# Side-chain replacements in an antibody Fv against glutamyl-tRNA amidotransferase

The target was glutamyl-tRNA amidotransferase from the Patescibacteria group, possibly a single domain of it: MAQTKTIEQDLTTAMKQRDSLRVSTLRMVLAALKNEQIAKRRLLSSQEEIQVLQKEVKKRQDAIEWYKRGGRQELVDKETKEAEIVKEYLPLI

The starting Fv, with the heavy and light chains each numbered sequentially: VH: QVQLQQSGPEVVKPGASVKMSCKASGYTFTRYAMHWVRQKPGQGLDWIGYIQPSSGKTDYDEKFKGKATLTSDTSTSTAYMELSSLRSEDTAVYYCARVLPRSKNGRIMDYWGQGTLVTVSS VL: DIVMTQSPDSLAVSLGERVTMNCKSSQSLYSSNLLDNMLAWYQQKPGQSPKLLIYWASNRASGVPDRFSGSGSGTDFTLTISSVQAEDVAVYYCQQSRSSPTFGGGTKLEIK

Modelled complex:
């Protein structure tokens, strides 16, 4: 659960800094991790945490493509920033 | 608001060393790696290496090992690069650049300093 | 090292024209962990430091006009300027970040 604990700590920091986008994004990520943990009825492995985070990135990539087709650049920008925040917790390679 | 202010130009003779600075402001210095890039006159960009200010960890491109030394001072939010045994071919502009994203996962340079010109002439 | 090859070396276009320039890597830049291609584009105007335009192949950096877009995946990438403006005169560099960073040789854009 290393990613989950790090995300919880970073959420606290983001709240103190009043970083509203980071706060909302990290809350959504923690909810996704909790939902997966409930579905598996046990704690997640580090690889399973990575898979949940990757799914959260993919959701945002798909939303970006949808908003681009609709000309909704402000929503493209928001989803891009959220995906970037989630990617901070993924290994490079 | 993010700003990287580099030290002024240097003119030195072959064989000398130079130490330049890159002062960061507008963000938490210890959360982001600092990368350094060389640009020789009229040429493209060469990656030199990086430093992680929180740990002091460094890594260098092979051709700069033994040539460049990267350090930082977290109390002043300043990164430094020292170039040793300078030769005429080391004449270049040297940039510091912050990495995107802020985590250890990025190597994409989102903010650059203005560059420090080092001229090595006899 | 991953070799980055840009083409063309230079081009000259009229204001308002659509421009494409290419960047090819010697190895795939896709990261299955990040679900993205580890490629960036930089703009360097005369006398200035480089400025990030595009990261992870297609994401526009903050403050970059909509006329700039990036595309491609794997080993083949394209930077497009949909309607060139006078202020777009610059050299454009691609950079891979999948390993120790390497840059392409640049594409110089001029206005006729």
């Amino acid at each position: 659960m290393a990613q989950t604990k790090t995300i919880e700590q970073d959420l606290t920091t983001a709240m103190k800094q009043r970083d509203s986008l980071r706060v909302s994004t990290l809350r959504m990520v923690l909810a996704a991790l909790k939902n997966e943990q409930i579905a598996k009825r046990r704690l997640l492995s580090s690889q399973e945490e990575i898979q949940v985070l990757q799914k959260e990135v993919k959701k945002r990539q798909d939303a970006i493509e949808w908003y681009k087709r609709g000309g909704r650049q402000e929503l493209v920008d928001k989803e891009t920033k959220e995906a970037e925040i989630v990617k901070e917790y993924l290994p490079l390679i | 608001q993010v700003q990287l202010q580099q030290s002024g130009p240097e003119v030195v003779k072959p064989g000398a060393s130079v130490k330049m600075s890159c002062k960061a402001s507008g963000y938490t210095f210890t959360r982001y790696a600092m990368h350094w890039v060389r640009q020789k006159p009229g040429q493209g960009l060469d990656w030199i290496g990086y430093i992680q200010p929180s740990s002091g960890k460094t890594d260098y491109d092979e051709k700069f090992k033994g040539k460049a030394t990267l350090t930082s001072d977290t109390s002043t939010s300043t990164a430094y690069m020292e170039l040793s045994s300078l030769r005429s071919e080391d004449t270049a502009v040297y940039y510091c650049a912050r990495v995107l994203p802020r985590s250890k996962n990025g190597r994409i340079m989102d903010y650059w300093g203005q560059g420090t010109l080092v001229t090595v002439s006899s | 090292d991953i070799v980055m090859t840009q083409s063309p070396d230079s081009l000259a276009v009229s204001l308002g024209e659509r421009v494409t320039m290419n960047c090819k890597s010697s190895q795939s830049l896709y990261s299955s962990n990040l679900l993205d291609n580890m490629l960036a584009w930089y703009q360097q105007k005369p006398g200035q430091s480089p400025k990030l335009l595009i990261y992870w192949a297609s994401n526009r950096a903050s403050g970059v006009p909509d006329r700039f877009s990036g595309s491609g995946s794997g080993t083949d990438f394209t930077l497009t300027i949909s309607s060139v403006q006078a202020e777009d005169v610059a050299v454009y560099y691609c950079q891979q970040s999948r390993s120790s960073p390497t840059f392409g040789g640049g594409t110089k854009l001029e206005i006729k």

All structures and binding outcomes described here were computed, and none was measured.

Step 1. Light N33W + D36Q changed two CDR-L1 residues. Asn33 had packed against target Pro91 and Ile93 and hydrogen-bonded to the Ile93 backbone and, through its own backbone, to Gln54. Asp36 had formed a salt bridge with target Lys87. The modelled interaction became much weaker, and no reliable pose emerged. Added bulk, lost charge or both could have been responsible.

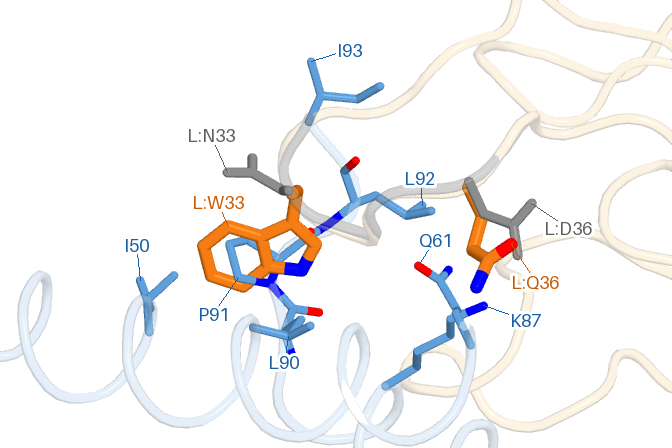
Light N33W + D36Q laid onto the earlier pose near target Lys87, Pro91 and Ile93, with old side chains gray, new ones orange and target residues blue. The close-ups each come from a single predicted structure, whose polar contacts are dashed; the text counts only contacts that most of the models share.

Step 2. Light R98K replaced a CDR-L3 arginine that only grazed target Ile93. The modelled interaction was essentially unchanged, and the starting design remained the current lead. Lysine kept the charge and the marginal contact, suggesting that little depended on the guanidinium group.

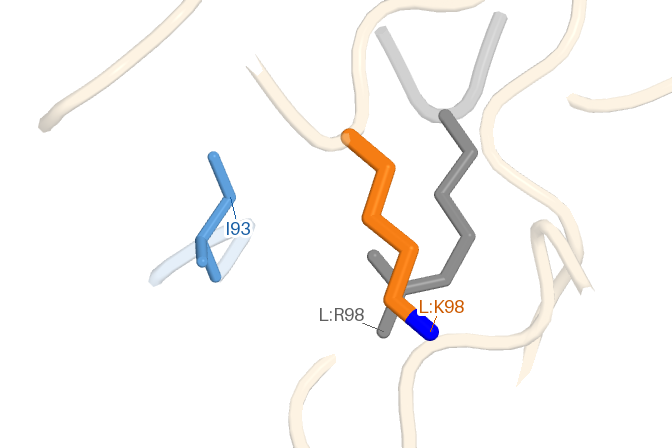
Light R98K beside target Ile93.

Step 3. Heavy G106W + light D36Y replaced a CDR-H3 glycine that brushed target Leu92 and the aspartate paired with target Lys87. A much weaker modelled interaction followed, without a dependable pose. Tyrosine could not form the salt bridge, and tryptophan may have crowded the heavy loop, but this step could not separate the effects.

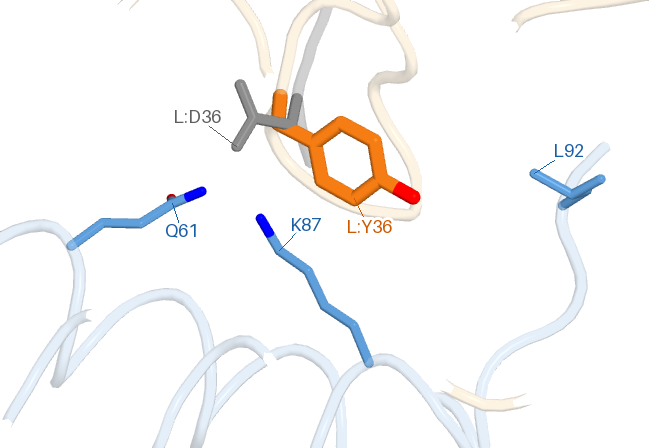
Light D36Y laid onto the earlier pose, with target Gln61, Lys87 and Leu92.

Step 4. In heavy R102G + light L35D, the CDR-H3 arginine had rested against target Glu88, close to the like charge of target Arg22. Leu35 had packed on target Gln54 and Val57, its backbone hydrogen-bonding to Gln61. The modelled interaction weakened sharply, and the binder could not be placed with confidence. Any relief of repulsion was presumably outweighed by lost packing or by the new charge near Val57.

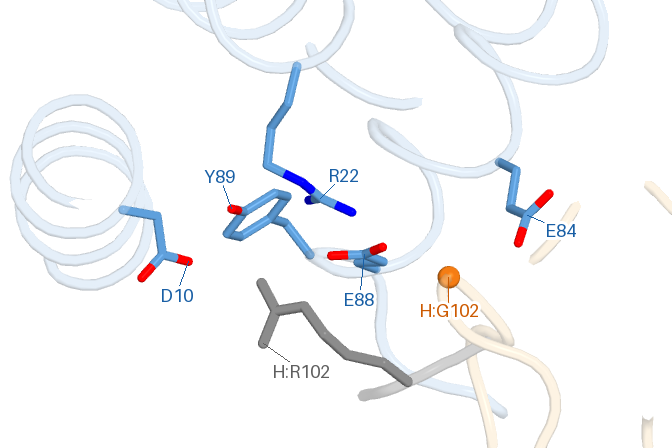
Heavy R102G laid onto the earlier pose near target Arg22 and Glu88.

Step 5. Light N33V exchanged the amide lying against target Pro91 and Ile93 for a small branched hydrocarbon. The modelled interaction held about steady, and the replacement was not kept. Valine preserved the backbone hydrogen bond to target Gln54 and the packing on Pro91 but lost the Ile93 contacts, which therefore seemed dispensable.

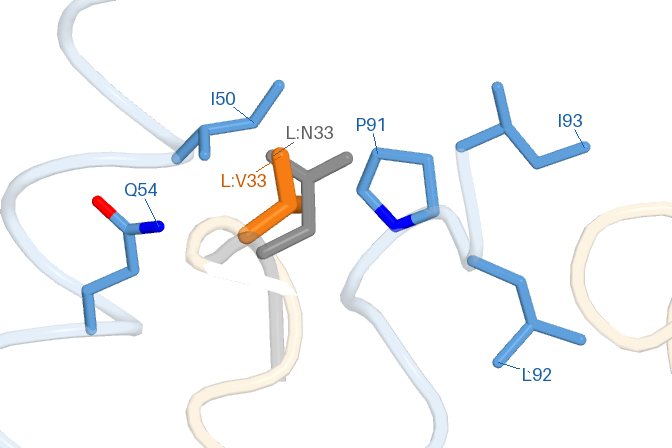
Light N33V among target Gln54, Pro91 and Ile93.

Step 6. Light N33F put an aromatic ring at the same site between target Gln54, Pro91 and Ile93. This left the modelled interaction far weaker, with no trustworthy pose. Since valine was tolerated, size was a likelier cause than lost polarity, in keeping with the tryptophan of step 1.

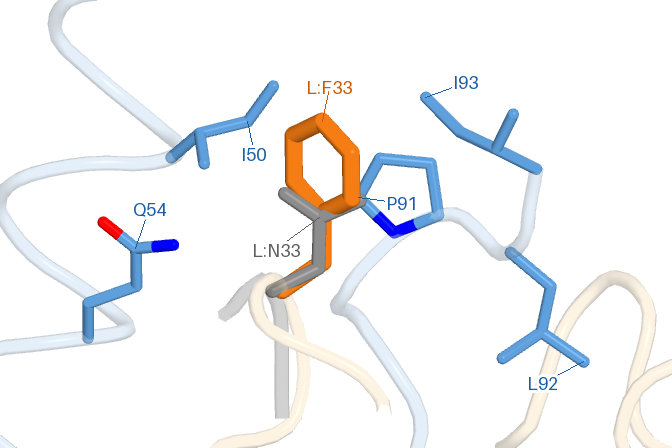
Light N33F near target Gln54, Pro91 and Ile93.

Step 7. Light L35Q replaced the leucine lying on target Gln54 and Val57 in the helix. The modelled interaction grew much weaker, and the pose was uncertain. The longer, polar glutamine may have given up leucine's packing without placing its amide where it could compensate.

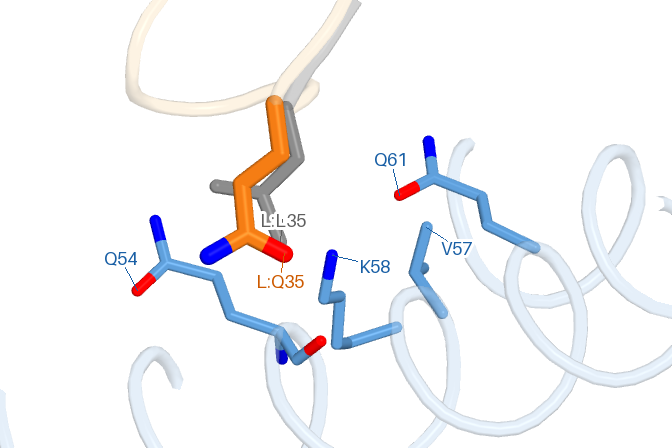
Light L35Q laid onto the earlier pose beside target Gln54, Val57 and Gln61.

Step 8. Light S31T + N59A altered a CDR-L1 serine hydrogen-bonded to the backbone of target Leu92 and a CDR-L2 asparagine at the fringe of target Thr80. There was little change in the modelled interaction, and neither replacement was retained. Thr31 only skimmed Leu92, while Ala59 packed on target Glu84. Light Tyr55 lost its hydrogen bond to Glu84, and light Asn33 its packing on Pro91. Gains and losses may have cancelled.

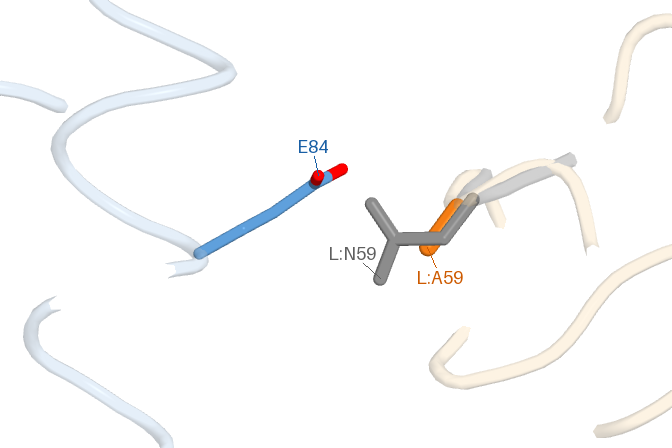
Light N59A beside target Glu84, with the old binder laid onto the new pose.

Step 9. Light D36Y, this time alone, replaced the salt-bridge partner of target Lys87. The modelled interaction was much weaker, and no credible pose was found. This replacement was thus sufficient to account for step 3, leaving the effect of heavy G106W unknown. A bulky neutral ring probably could not stand in for a carboxylate facing lysine.

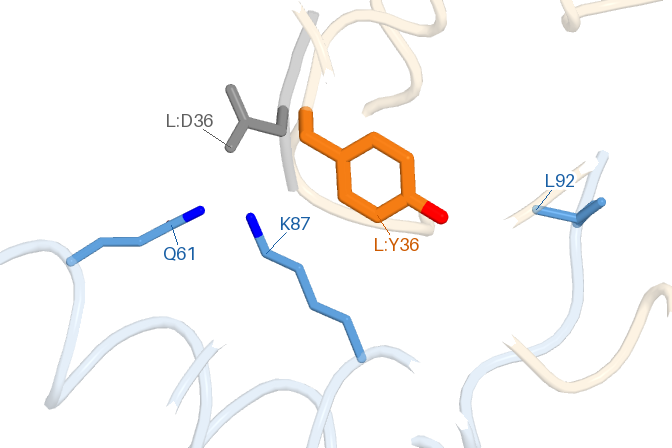
Light D36Y with target Gln61, Lys87 and Leu92.

Step 10. Heavy D110A removed a CDR-H3 carboxylate that had no lasting contact with the target. The modelled interaction became stronger, and this variant became the current lead. Alanine made no steady contact either, so the contacts did not explain the gain. An indirect effect on loop shape or overall charge was possible.

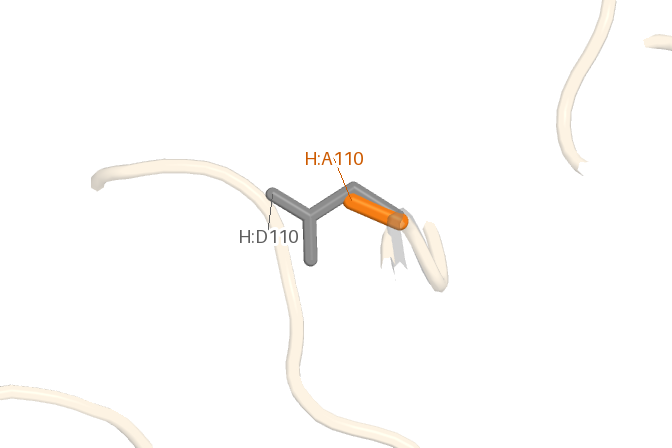
Heavy D110A, with the old binder laid onto the new pose and no target residue close enough to draw.

Step 11. Heavy P101T + light M38L replaced a CDR-H3 proline without steady target contact and a CDR-L1 methionine packed on target Leu92 and Ile93. The modelled interaction strengthened, and both replacements entered the current lead. The pose shifted: Leu38 packed on Leu92 alone, and Thr101 still made no lasting contact. Heavy Arg107 now reached Leu92, heavy Arg102 packed on target Arg22 despite their like charges, and light Asn59 lost contact with Glu84. Better enclosure of Leu92 may have helped, though neither replacement could be credited separately.

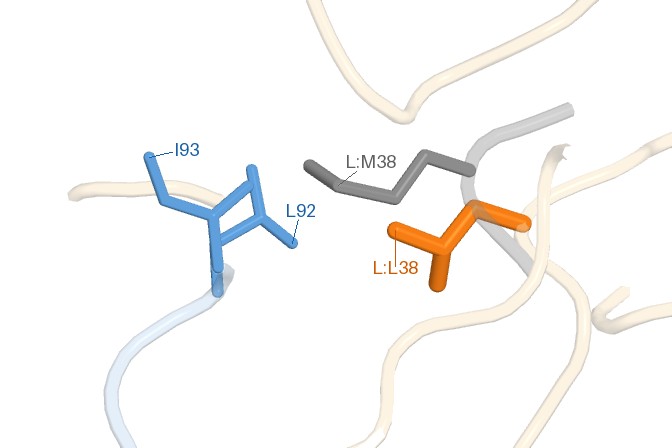
Light M38L beside target Leu92 and Ile93.

Step 12. Heavy S103D + light L38G changed a CDR-H3 serine at the edge of target Glu88 and the leucine resting on target Leu92. The result was a far weaker modelled interaction. Asp103 remained in marginal contact with Glu88, Gly38 made no steady contact, and light Trp56 lost its packing on Glu84. Both the neighbouring negative charges and the missing hydrophobic support were plausible causes.

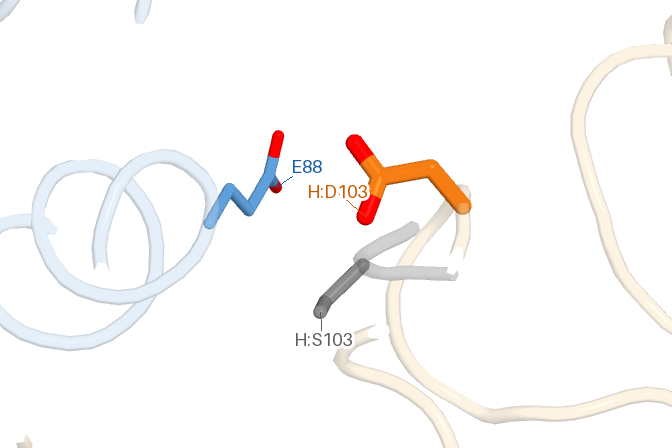
Heavy S103D beside target Glu88.

Step 13. Light D36E lengthened the acidic side chain paired with target Lys87. The modelled interaction stayed about the same, and the current lead kept aspartate. Glutamate preserved the salt bridge and added packing on Lys87, but light Leu35 lost its contacts with target Gln54, Val57 and Gln61. Set against the neutral replacements, this suggested that charge mattered more than exact length.

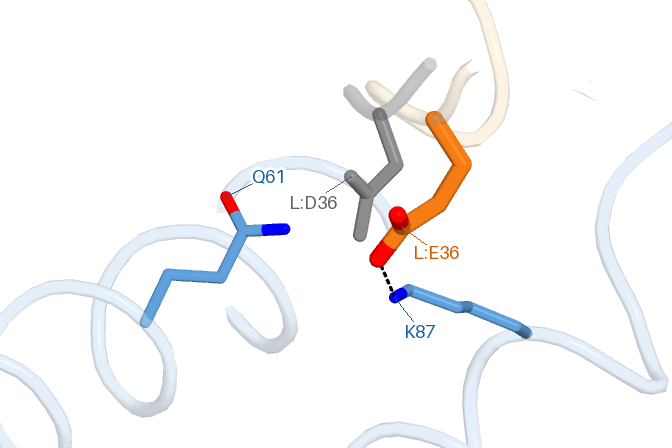
Light D36E with target Gln61 and Lys87.

Step 14. Light L34Y + L35N replaced adjacent CDR-L1 leucines. Leu34 had packed on target Lys87, Leu90 and Leu92. Leu35 had packed on target Gln54, Val57 and Lys58, with a backbone hydrogen bond to Gln61. The modelled interaction became much stronger, making this variant the current lead. Tyr34 kept the packing and hydrogen-bonded to the Lys87 backbone, while its own backbone bonded to Gln61. Asn35 packed on Gln61 and bonded to it through both backbone and side chain. Light Asp36 also gained a bond to Gln61, and light Asn33 one to the Pro91 backbone, although light Ser32 and Asn33 lost their backbone bonds to Gln54. The network around Gln61 probably repaid the lost leucine packing. Asparagine may have fitted where glutamine had not because it was shorter, or because Tyr34 accompanied it.

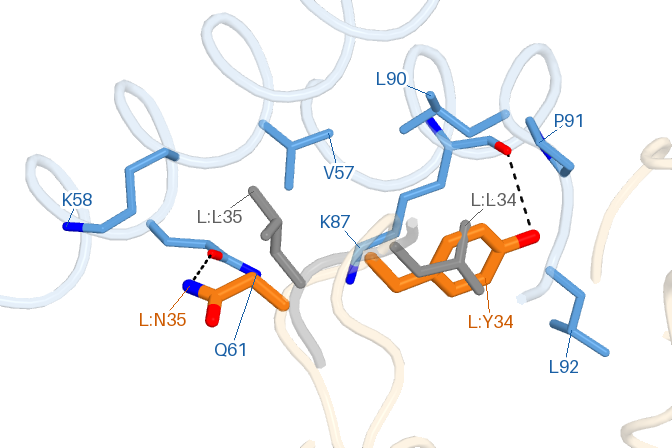
Light L34Y + L35N among target Val57, Gln61, Lys87, Leu90 and Leu92.

Step 15. Light W56R replaced the CDR-L2 tryptophan packed on target Glu84 and Lys87. The modelled interaction weakened greatly, and tryptophan was kept. Arginine retained the packing and formed a salt bridge with Glu84, but brought positive charge close to Lys87. Light Asp36 now lay near the like charge of Glu84 and lost its bond to Gln61, while the bond from framework light Tyr55 to Glu84 also disappeared. A neutral ring apparently suited this surface of mixed charge better.

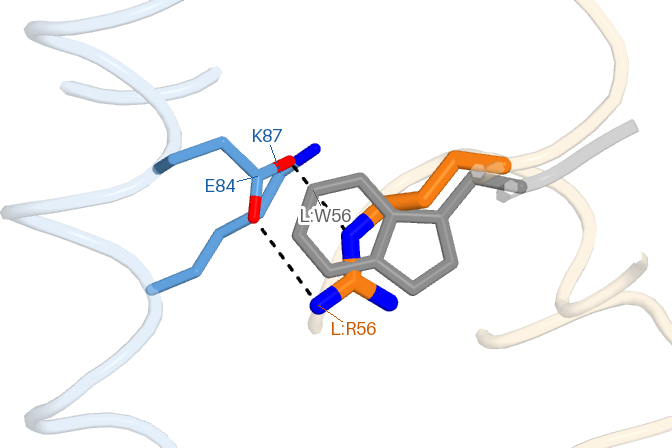
Light W56R with target Glu84 and Lys87.

Step 16. Light Y34D replaced the tyrosine that lay on target Lys87, Leu90 and Leu92 and bonded to Gln61 and the Lys87 backbone. The modelled interaction became far weaker. The binder adopted a different pose, with Asp34 hydrogen-bonded to the backbones of target Ala2 and Ser46. A small charged group was probably unable to cover the hydrophobic patch that leucine and tyrosine had both occupied.

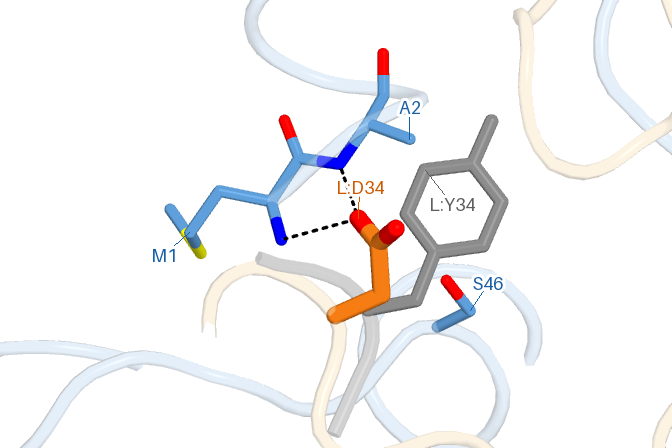
Light Y34D near target Ala2 and Ser46, with the old binder laid onto the new pose.

Step 17. Light L38V shortened the side chain packed on target Leu92. Again the modelled interaction was much weaker. Valine scarcely reached Leu92, suggesting that the position needed the reach of leucine or methionine as well as hydrophobic character, consistent with the glycine of step 12.

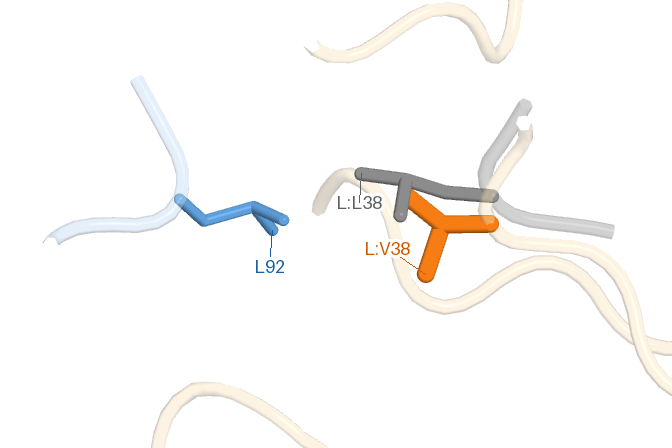
Light L38V beside target Leu92.

The best design was that of step 14, carrying heavy P101T + D110A and light L34Y + L35N + M38L. Its interface was confidently predicted, and its modelled interaction was much stronger than that of the starting design.

Its sequence: VH: QVQLQQSGPEVVKPGASVKMSCKASGYTFTRYAMHWVRQKPGQGLDWIGYIQPSSGKTDYDEKFKGKATLTSDTSTSTAYMELSSLRSEDTAVYYCARVLTRSKNGRIMAYWGQGTLVTVSS VL: DIVMTQSPDSLAVSLGERVTMNCKSSQSLYSSNYNDNLLAWYQQKPGQSPKLLIYWASNRASGVPDRFSGSGSGTDFTLTISSVQAEDVAVYYCQQSRSSPTFGGGTKLEIK

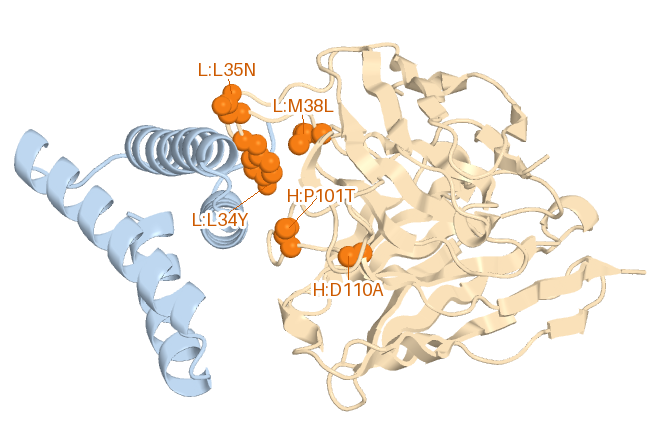
The final complex, with the target pale blue, the binder pale orange and side chains that differ from the start shown as orange spheres.

Against this target, the predictions favored an interface carried mainly by CDR-L1, spanning target Gln61, Lys87 and the terminal stretch from Leu90 to Ile93. They favored tyrosine at light 34, for packing and hydrogen bonding, together with asparagine at light 35 facing Gln61. Light 36 called for a carboxylate opposite Lys87, light 38 for a hydrophobic side chain long enough to reach Leu92, and light 33 for a compact residue. Tryptophan suited light 56, across target Glu84 and Lys87. The heavy chain added Arg102, salt-bridged to target Glu88 in the final model, and packing on Leu92 from Asn105 and Arg107. Alanine at heavy 110 was favored without any steady contact.

The predictions disfavored aromatic bulk at light 33 or 36, aspartate at light 34, glutamine alone at light 35, a shortened side chain at light 38, and arginine at light 56, where a new salt bridge came with a like charge next door.